Biochemist: How does a binder grip a stretch of strands where aromatic rings lie among lysines, an arginine and a glutamate? It has to cover greasy surface while accommodating both kinds of charge.

The target is a DUF3127 domain-containing protein from Prevotellaceae: MKITGTIKKVLPVRTGTSKKGSTWAAQQFVLKTDDGDILLEVFGQKEIDEYAVTEGEQLTVSYVPKVQEVGDKVFGKNSVTGIERDESQPFAE

The starting design is a 63-residue minibinder: QNSSYDNFEFAMQMSEYLKGQKNLTKEDKDIIKYFQKKADDGEVDEEEAKIILKELKKIVAKQ

In silico complex, binder last:
Amino acid sequence: MKITGTIKKVLPVRTGTSKKGSTWAAQQFVLKTDDGDILLEVFGQKEIDEYAVTEGEQLTVSYVPKVQEVGDKVFGKNSVTGIERDESQPFAE
Amino acid sequence: QNSSYDNFEFAMQMSEYLKGQKNLTKEDKDIIKYFQKKADDGEVDEEEAKIILKELKKIVAKQ
């Protein structure tokens, strides 16, 4: 799925090391869109550094929505698979 | 490609949900504390997260 909006908030990077010694990282951010706010998550330090999301940026996010239901409770996340920046410089003259 | 990290992320969400509940047994609280300590130390891989998620789901279902 793809959605365009402006980054409203960038949450701190979370990190850890698995039992097998590999390092993991994840970062969440809130994208404000015409249809409402959406919470998105980037997994992987390489991806976090590559995407480098910043408050106030306008960008298009590709993501996969995921849901788990337990009785009447519902948990969800939106996993980022790609980011596109259509960067017009309004004052680049 | 399916992320192998999904079990850990859902376990974190469910453990956070459970911290707000008032009707947990002592055994339930011990399982939640165990996971959170291991997660904070970074000692949980996706295989262990899958096992813990199954236990957390049982606790969530009781709420």

Structural biologist: Every structure and binding change here is a computed prediction, not a measurement. Each trial puts one mutation into the working design, meaning the best so far, and is compared with it.

Biochemist: Is p.Leu53Phe, in the binder's third helix, neutral for binding?

Structural biologist: Yes, it is predicted to be, so leucine stays. Leu53 only grazes target Gln68, while phenylalanine rests against it. Binder Lys57 loses its hydrogen bond to Gln68, however, and binder Met14 leaves target Val70, perhaps cancelling any gain.

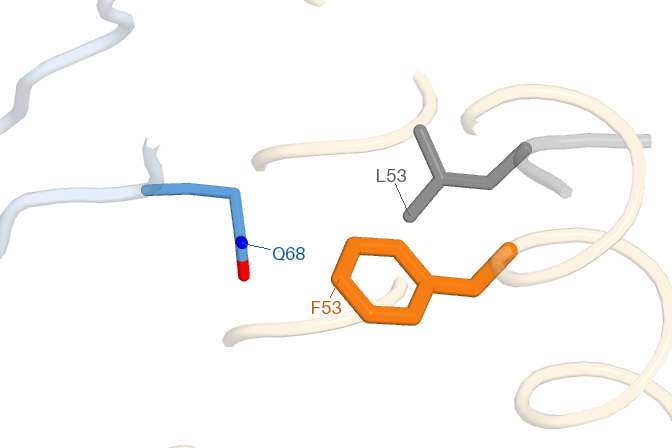
The p.Leu53Phe site beside target Gln68, with the old side chain gray, the new one orange and the target's residues blue. Throughout, dashed lines are the polar contacts of just the one model drawn; only those that persist from model to model count as bonds in the text.

Biochemist: Would p.Phe10Ile, in the first helix, tighten or loosen the grip?

Structural biologist: Loosen it greatly, by prediction. Phe10 lies against target Lys66, Val67, Gln68, Phe75, Gly76 and Lys77. The variant cannot be placed reliably, so I can only infer that a smaller, branched side chain fails to replace that broad ring.

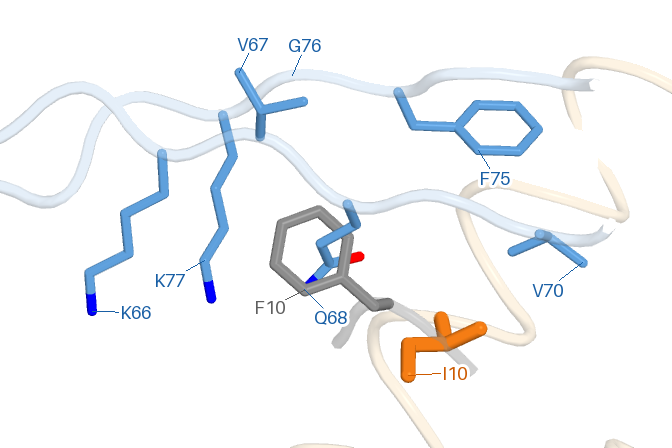
The p.Phe10Ile site amid target Lys66, Gln68, Phe75 and Lys77.

Biochemist: What affinity change is expected for p.Met14Ile, a turn further along?

Structural biologist: A predicted decrease. Met14 nestles against target Val70 and Phe75, and with isoleucine the binding geometry is uncertain. Methionine's flexible reach may matter as well as its greasiness.

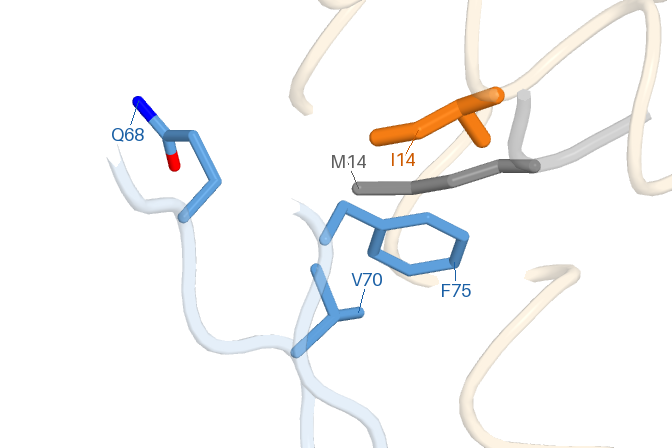
The p.Met14Ile site with target Gln68, Val70 and Phe75.

Biochemist: Evaluate p.Tyr17Ala, on the same helix.

Structural biologist: No discernible effect on computed affinity, so tyrosine stays. It touches target Lys73 and Phe75, while alanine keeps only Phe75. The ring seems dispensable.

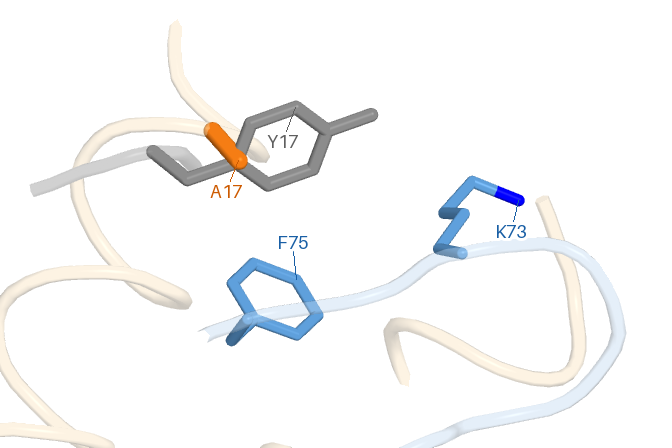
The p.Tyr17Ala site with target Lys73 and Phe75.

Biochemist: Is p.Phe8Leu a neutral change?

Structural biologist: Yes, as modelled, and it is not adopted. Either residue at this first-helix position meets target Trp24, suggesting that an aliphatic side chain can do the ring's job.

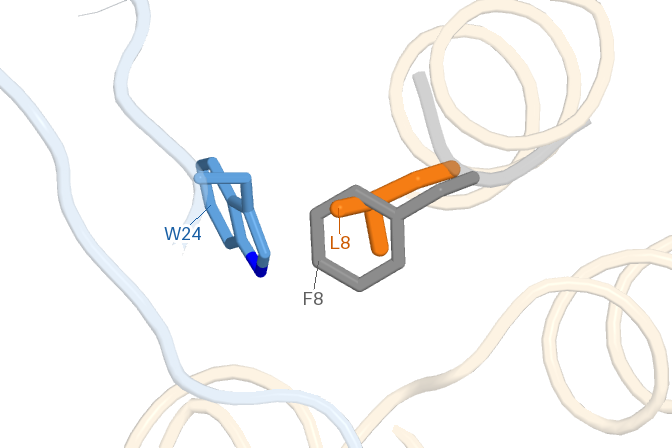
The p.Phe8Leu site beside target Trp24.

Biochemist: Would p.Glu16Asp strengthen or weaken the hold?

Structural biologist: Strengthen it, the prediction says, and it joins the working design. Glu16, in the first helix, has no consistent partner, whereas aspartate forms a salt bridge with target Arg14. The shorter chain may position the charge better. Target Trp24 also gains a hydrogen bond from binder Ala39's backbone and contact with binder Val44.

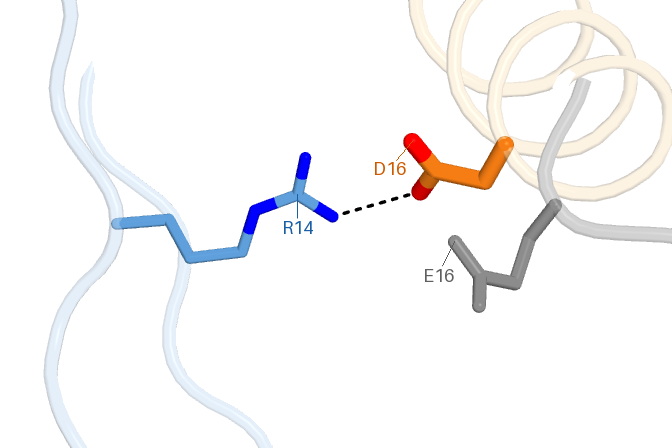
The p.Glu16Asp site beside target Arg14.

Biochemist: What do you expect from p.Asp6Glu, early in that helix?

Structural biologist: A large drop in predicted affinity. Asp6 forms salt bridges with target Lys66 and Lys77, but glutamate keeps only the Lys66 bridge. The newly gained Arg14 and Trp24 contacts vanish too. The charge is unchanged, so geometry is the likely cause.

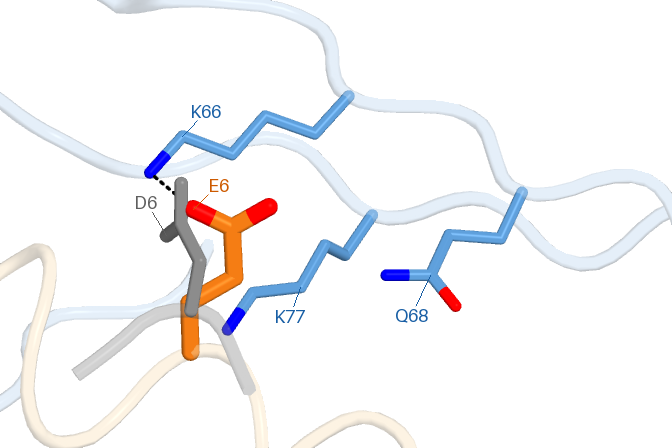
The p.Asp6Glu site with target Lys66, Gln68 and Lys77.

Biochemist: Assess p.Gly42Glu, in the loop after the second helix.

Structural biologist: Computed affinity falls sharply. Glycine skims target Gly16, Thr17, Ser18, Thr23 and Trp24. Glutamate presses against Gly16, while binder Asp16 loses its bridge and binder Val44 leaves Trp24. Making room for a side chain may displace the binder.

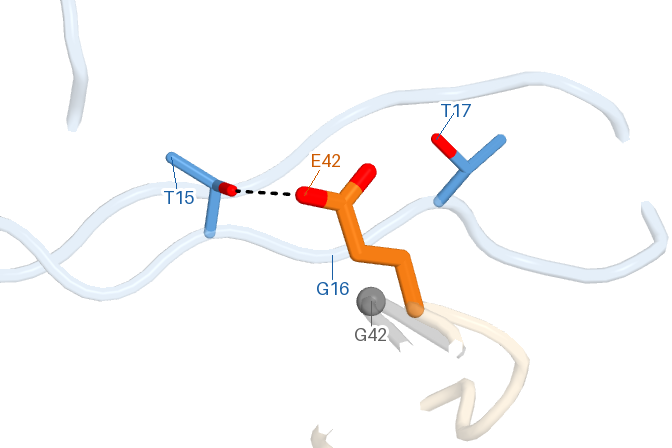
The p.Gly42Glu site by target Thr15, Gly16 and Thr17, with the old binder superposed on the new pose.

Biochemist: Is p.Asp41Ser, at the end of the second helix, neutral?

Structural biologist: No, it is predicted to be detrimental. Aspartate brushes target Thr17 and Ser18. Serine settles against Ser18 with backbone hydrogen bonding, and binder Glu43 also reaches Ser18, though binder Val44 loses target Trp24. Closer local contact does not guarantee a better interface.

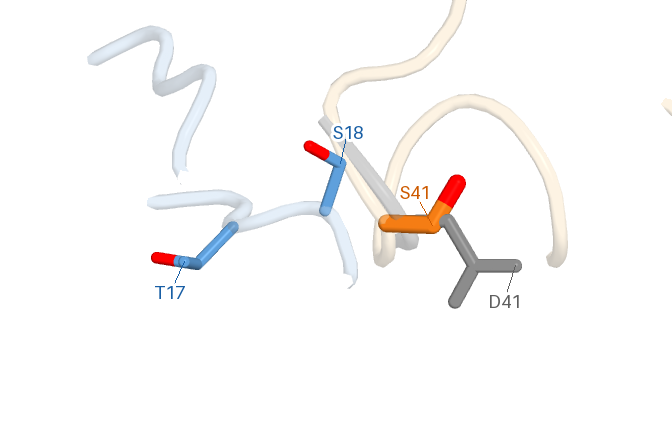
The p.Asp41Ser site with target Thr17 and Ser18.

Biochemist: Would p.Tyr5Trp, in the opening loop, tighten or loosen things?

Structural biologist: Likely neither, by prediction, so tyrosine remains. Both rings lie against target Phe43. Binder Val44 loses target Trp24 here too, so that loss alone is a poor explanation for the other setbacks.

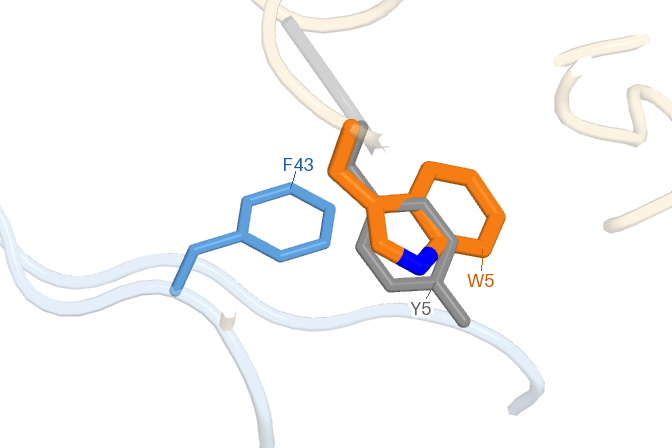
The p.Tyr5Trp site beside target Phe43.

Biochemist: What is the expected affinity change for p.Glu43Gln?

Structural biologist: A modelled decrease. This loop glutamate has no stable target contact, glutamine just grazes target Thr17, and binder Val44 again leaves target Trp24. The contacts offer no clear explanation.

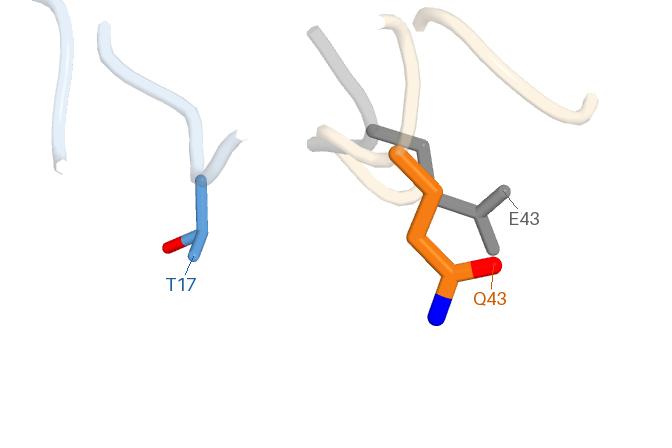
The p.Glu43Gln site near target Thr17, with the old binder superposed on the new pose.

Biochemist: Evaluate p.Glu9Gln, back in the first helix.

Structural biologist: Predicted affinity increases, and the working design now carries it alongside Asp16. Glu9 forms a salt bridge with target Lys77 but sits near the like charge of target Glu41. Glutamine gives up the bridge and hydrogen-bonds to Glu41, still resting against target Phe43 and Lys77. Replacing repulsion with a hydrogen bond apparently outweighs the lost ion pair.

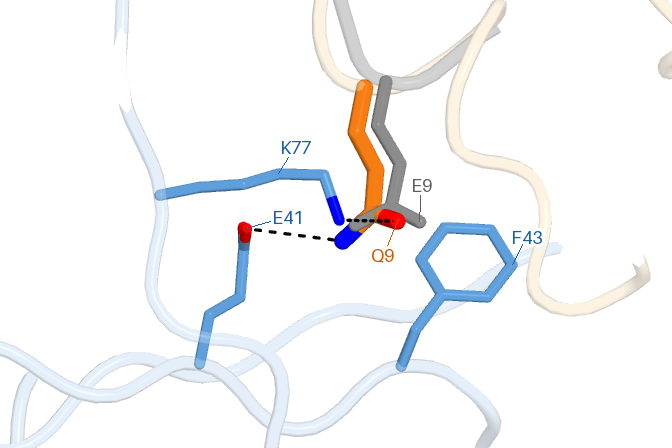
The p.Glu9Gln site with target Glu41, Phe43 and Lys77.

Biochemist: Is p.Gln9Arg neutral as far as binding goes?

Structural biologist: No, it is predicted to be strongly detrimental. Arginine replaces the hydrogen bond to target Glu41 with a salt bridge, but approaches the positive charge of target Arg14. Either charge at this position meets its like, which may be why glutamine fares best.

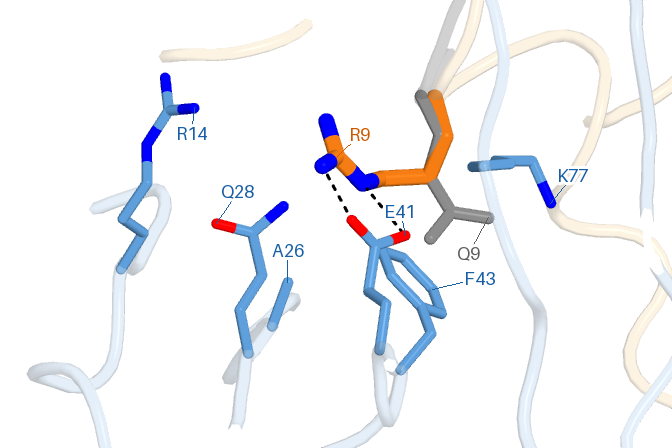
The p.Gln9Arg site amid target Arg14, Glu41, Phe43 and Lys77.

Biochemist: Would p.Asp40Gly, in the second helix, tighten or loosen the grip?

Structural biologist: Loosen it, as modelled. Asp40 shares a backbone hydrogen bond with target Thr17, whereas glycine only brushes target Gly16 and Thr17. Its flexibility may unsettle the backbone that makes this bond.

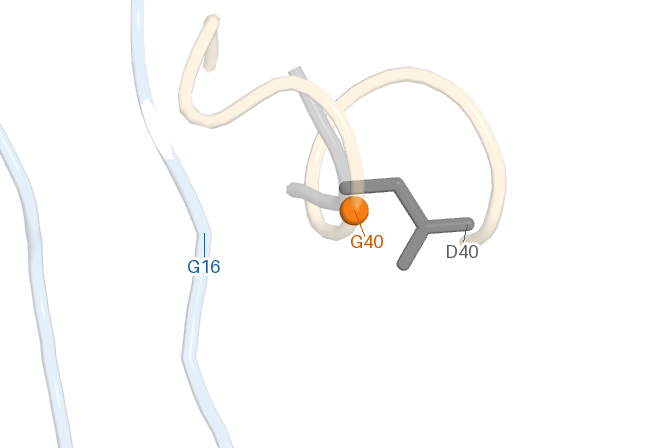
The p.Asp40Gly site near target Gly16.

Biochemist: How should affinity respond to p.Asp6Phe?

Structural biologist: With a predicted decrease. The ring touches target Lys66, but both of aspartate's salt bridges go. Binder Gln13 gains contact with target Phe75 and a hydrogen bond to target Lys77, seemingly too little to compensate.

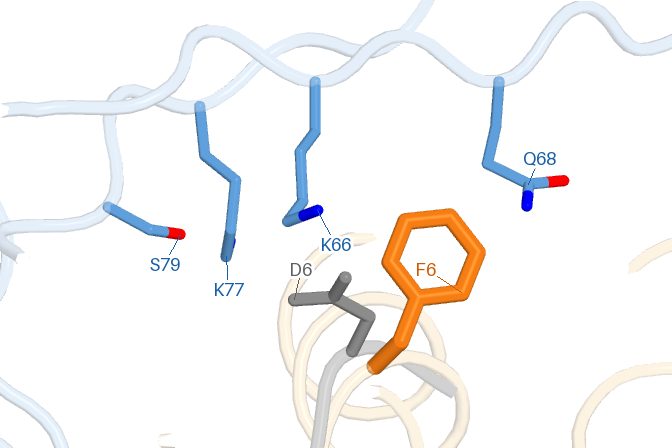
The p.Asp6Phe site with target Lys66, Gln68, Lys77 and Ser79.

Biochemist: Assess the effect of p.Glu43Asp.

Structural biologist: Computed affinity decreases. Neither acid makes lasting contact with the target from this loop, so the cause is unclear, but keeping the charge is not enough.

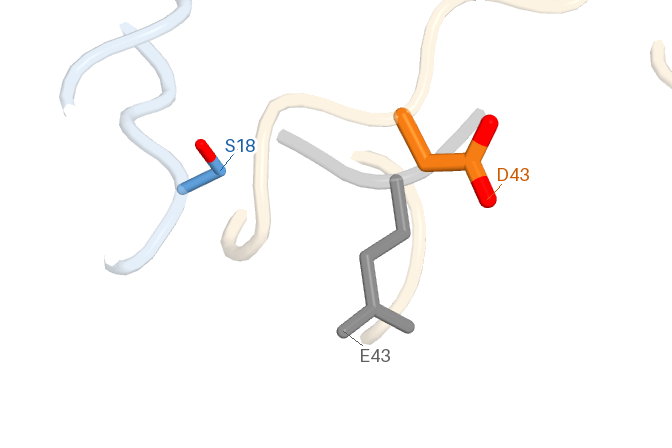
The p.Glu43Asp site with target Ser18.

Biochemist: Which design comes out best overall?

Structural biologist: The one carrying p.Glu16Asp and p.Glu9Gln. Its predicted binding is far better than the starting design's, and its interface is modelled with confidence.

Its sequence is: QNSSYDNFQFAMQMSDYLKGQKNLTKEDKDIIKYFQKKADDGEVDEEEAKIILKELKKIVAKQ

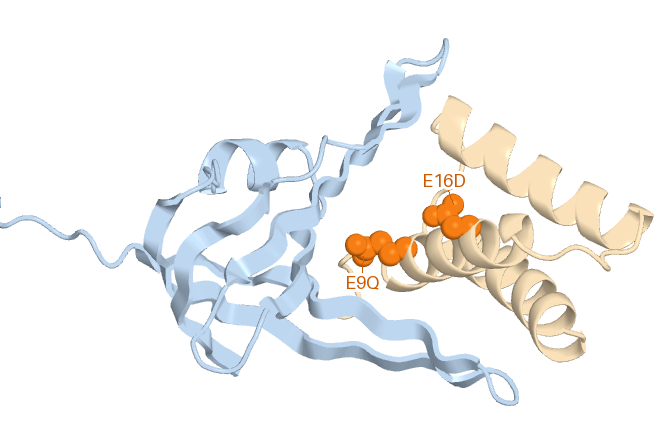
The whole final complex, with the target pale blue, the binder pale orange and the side chains from p.Glu9Gln and p.Glu16Asp as orange spheres.

Biochemist: So what does this target want from a binder?

Structural biologist: The predictions favor an interface carried by the first helix, with aromatic Phe10 and flexible, hydrophobic Met14 covering the patch around target Phe75. They favor short acids at binder positions 6, facing target Lys66 and Lys77, and 16, facing target Arg14. Position 9, among mixed charges, does best with a neutral hydrogen-bonding side chain. Binder positions 5, 8, 17 and 53 each tolerate the one replacement tried, without gain.

At the end of the second helix and in the next loop, where the binder's backbone meets target Thr17 and Ser18, the predictions favor keeping binder Asp40, Asp41, Gly42 and Glu43. They argue against isoleucine at 10 or 14, lengthening or removing the acid at 6, and placing either charge at 9.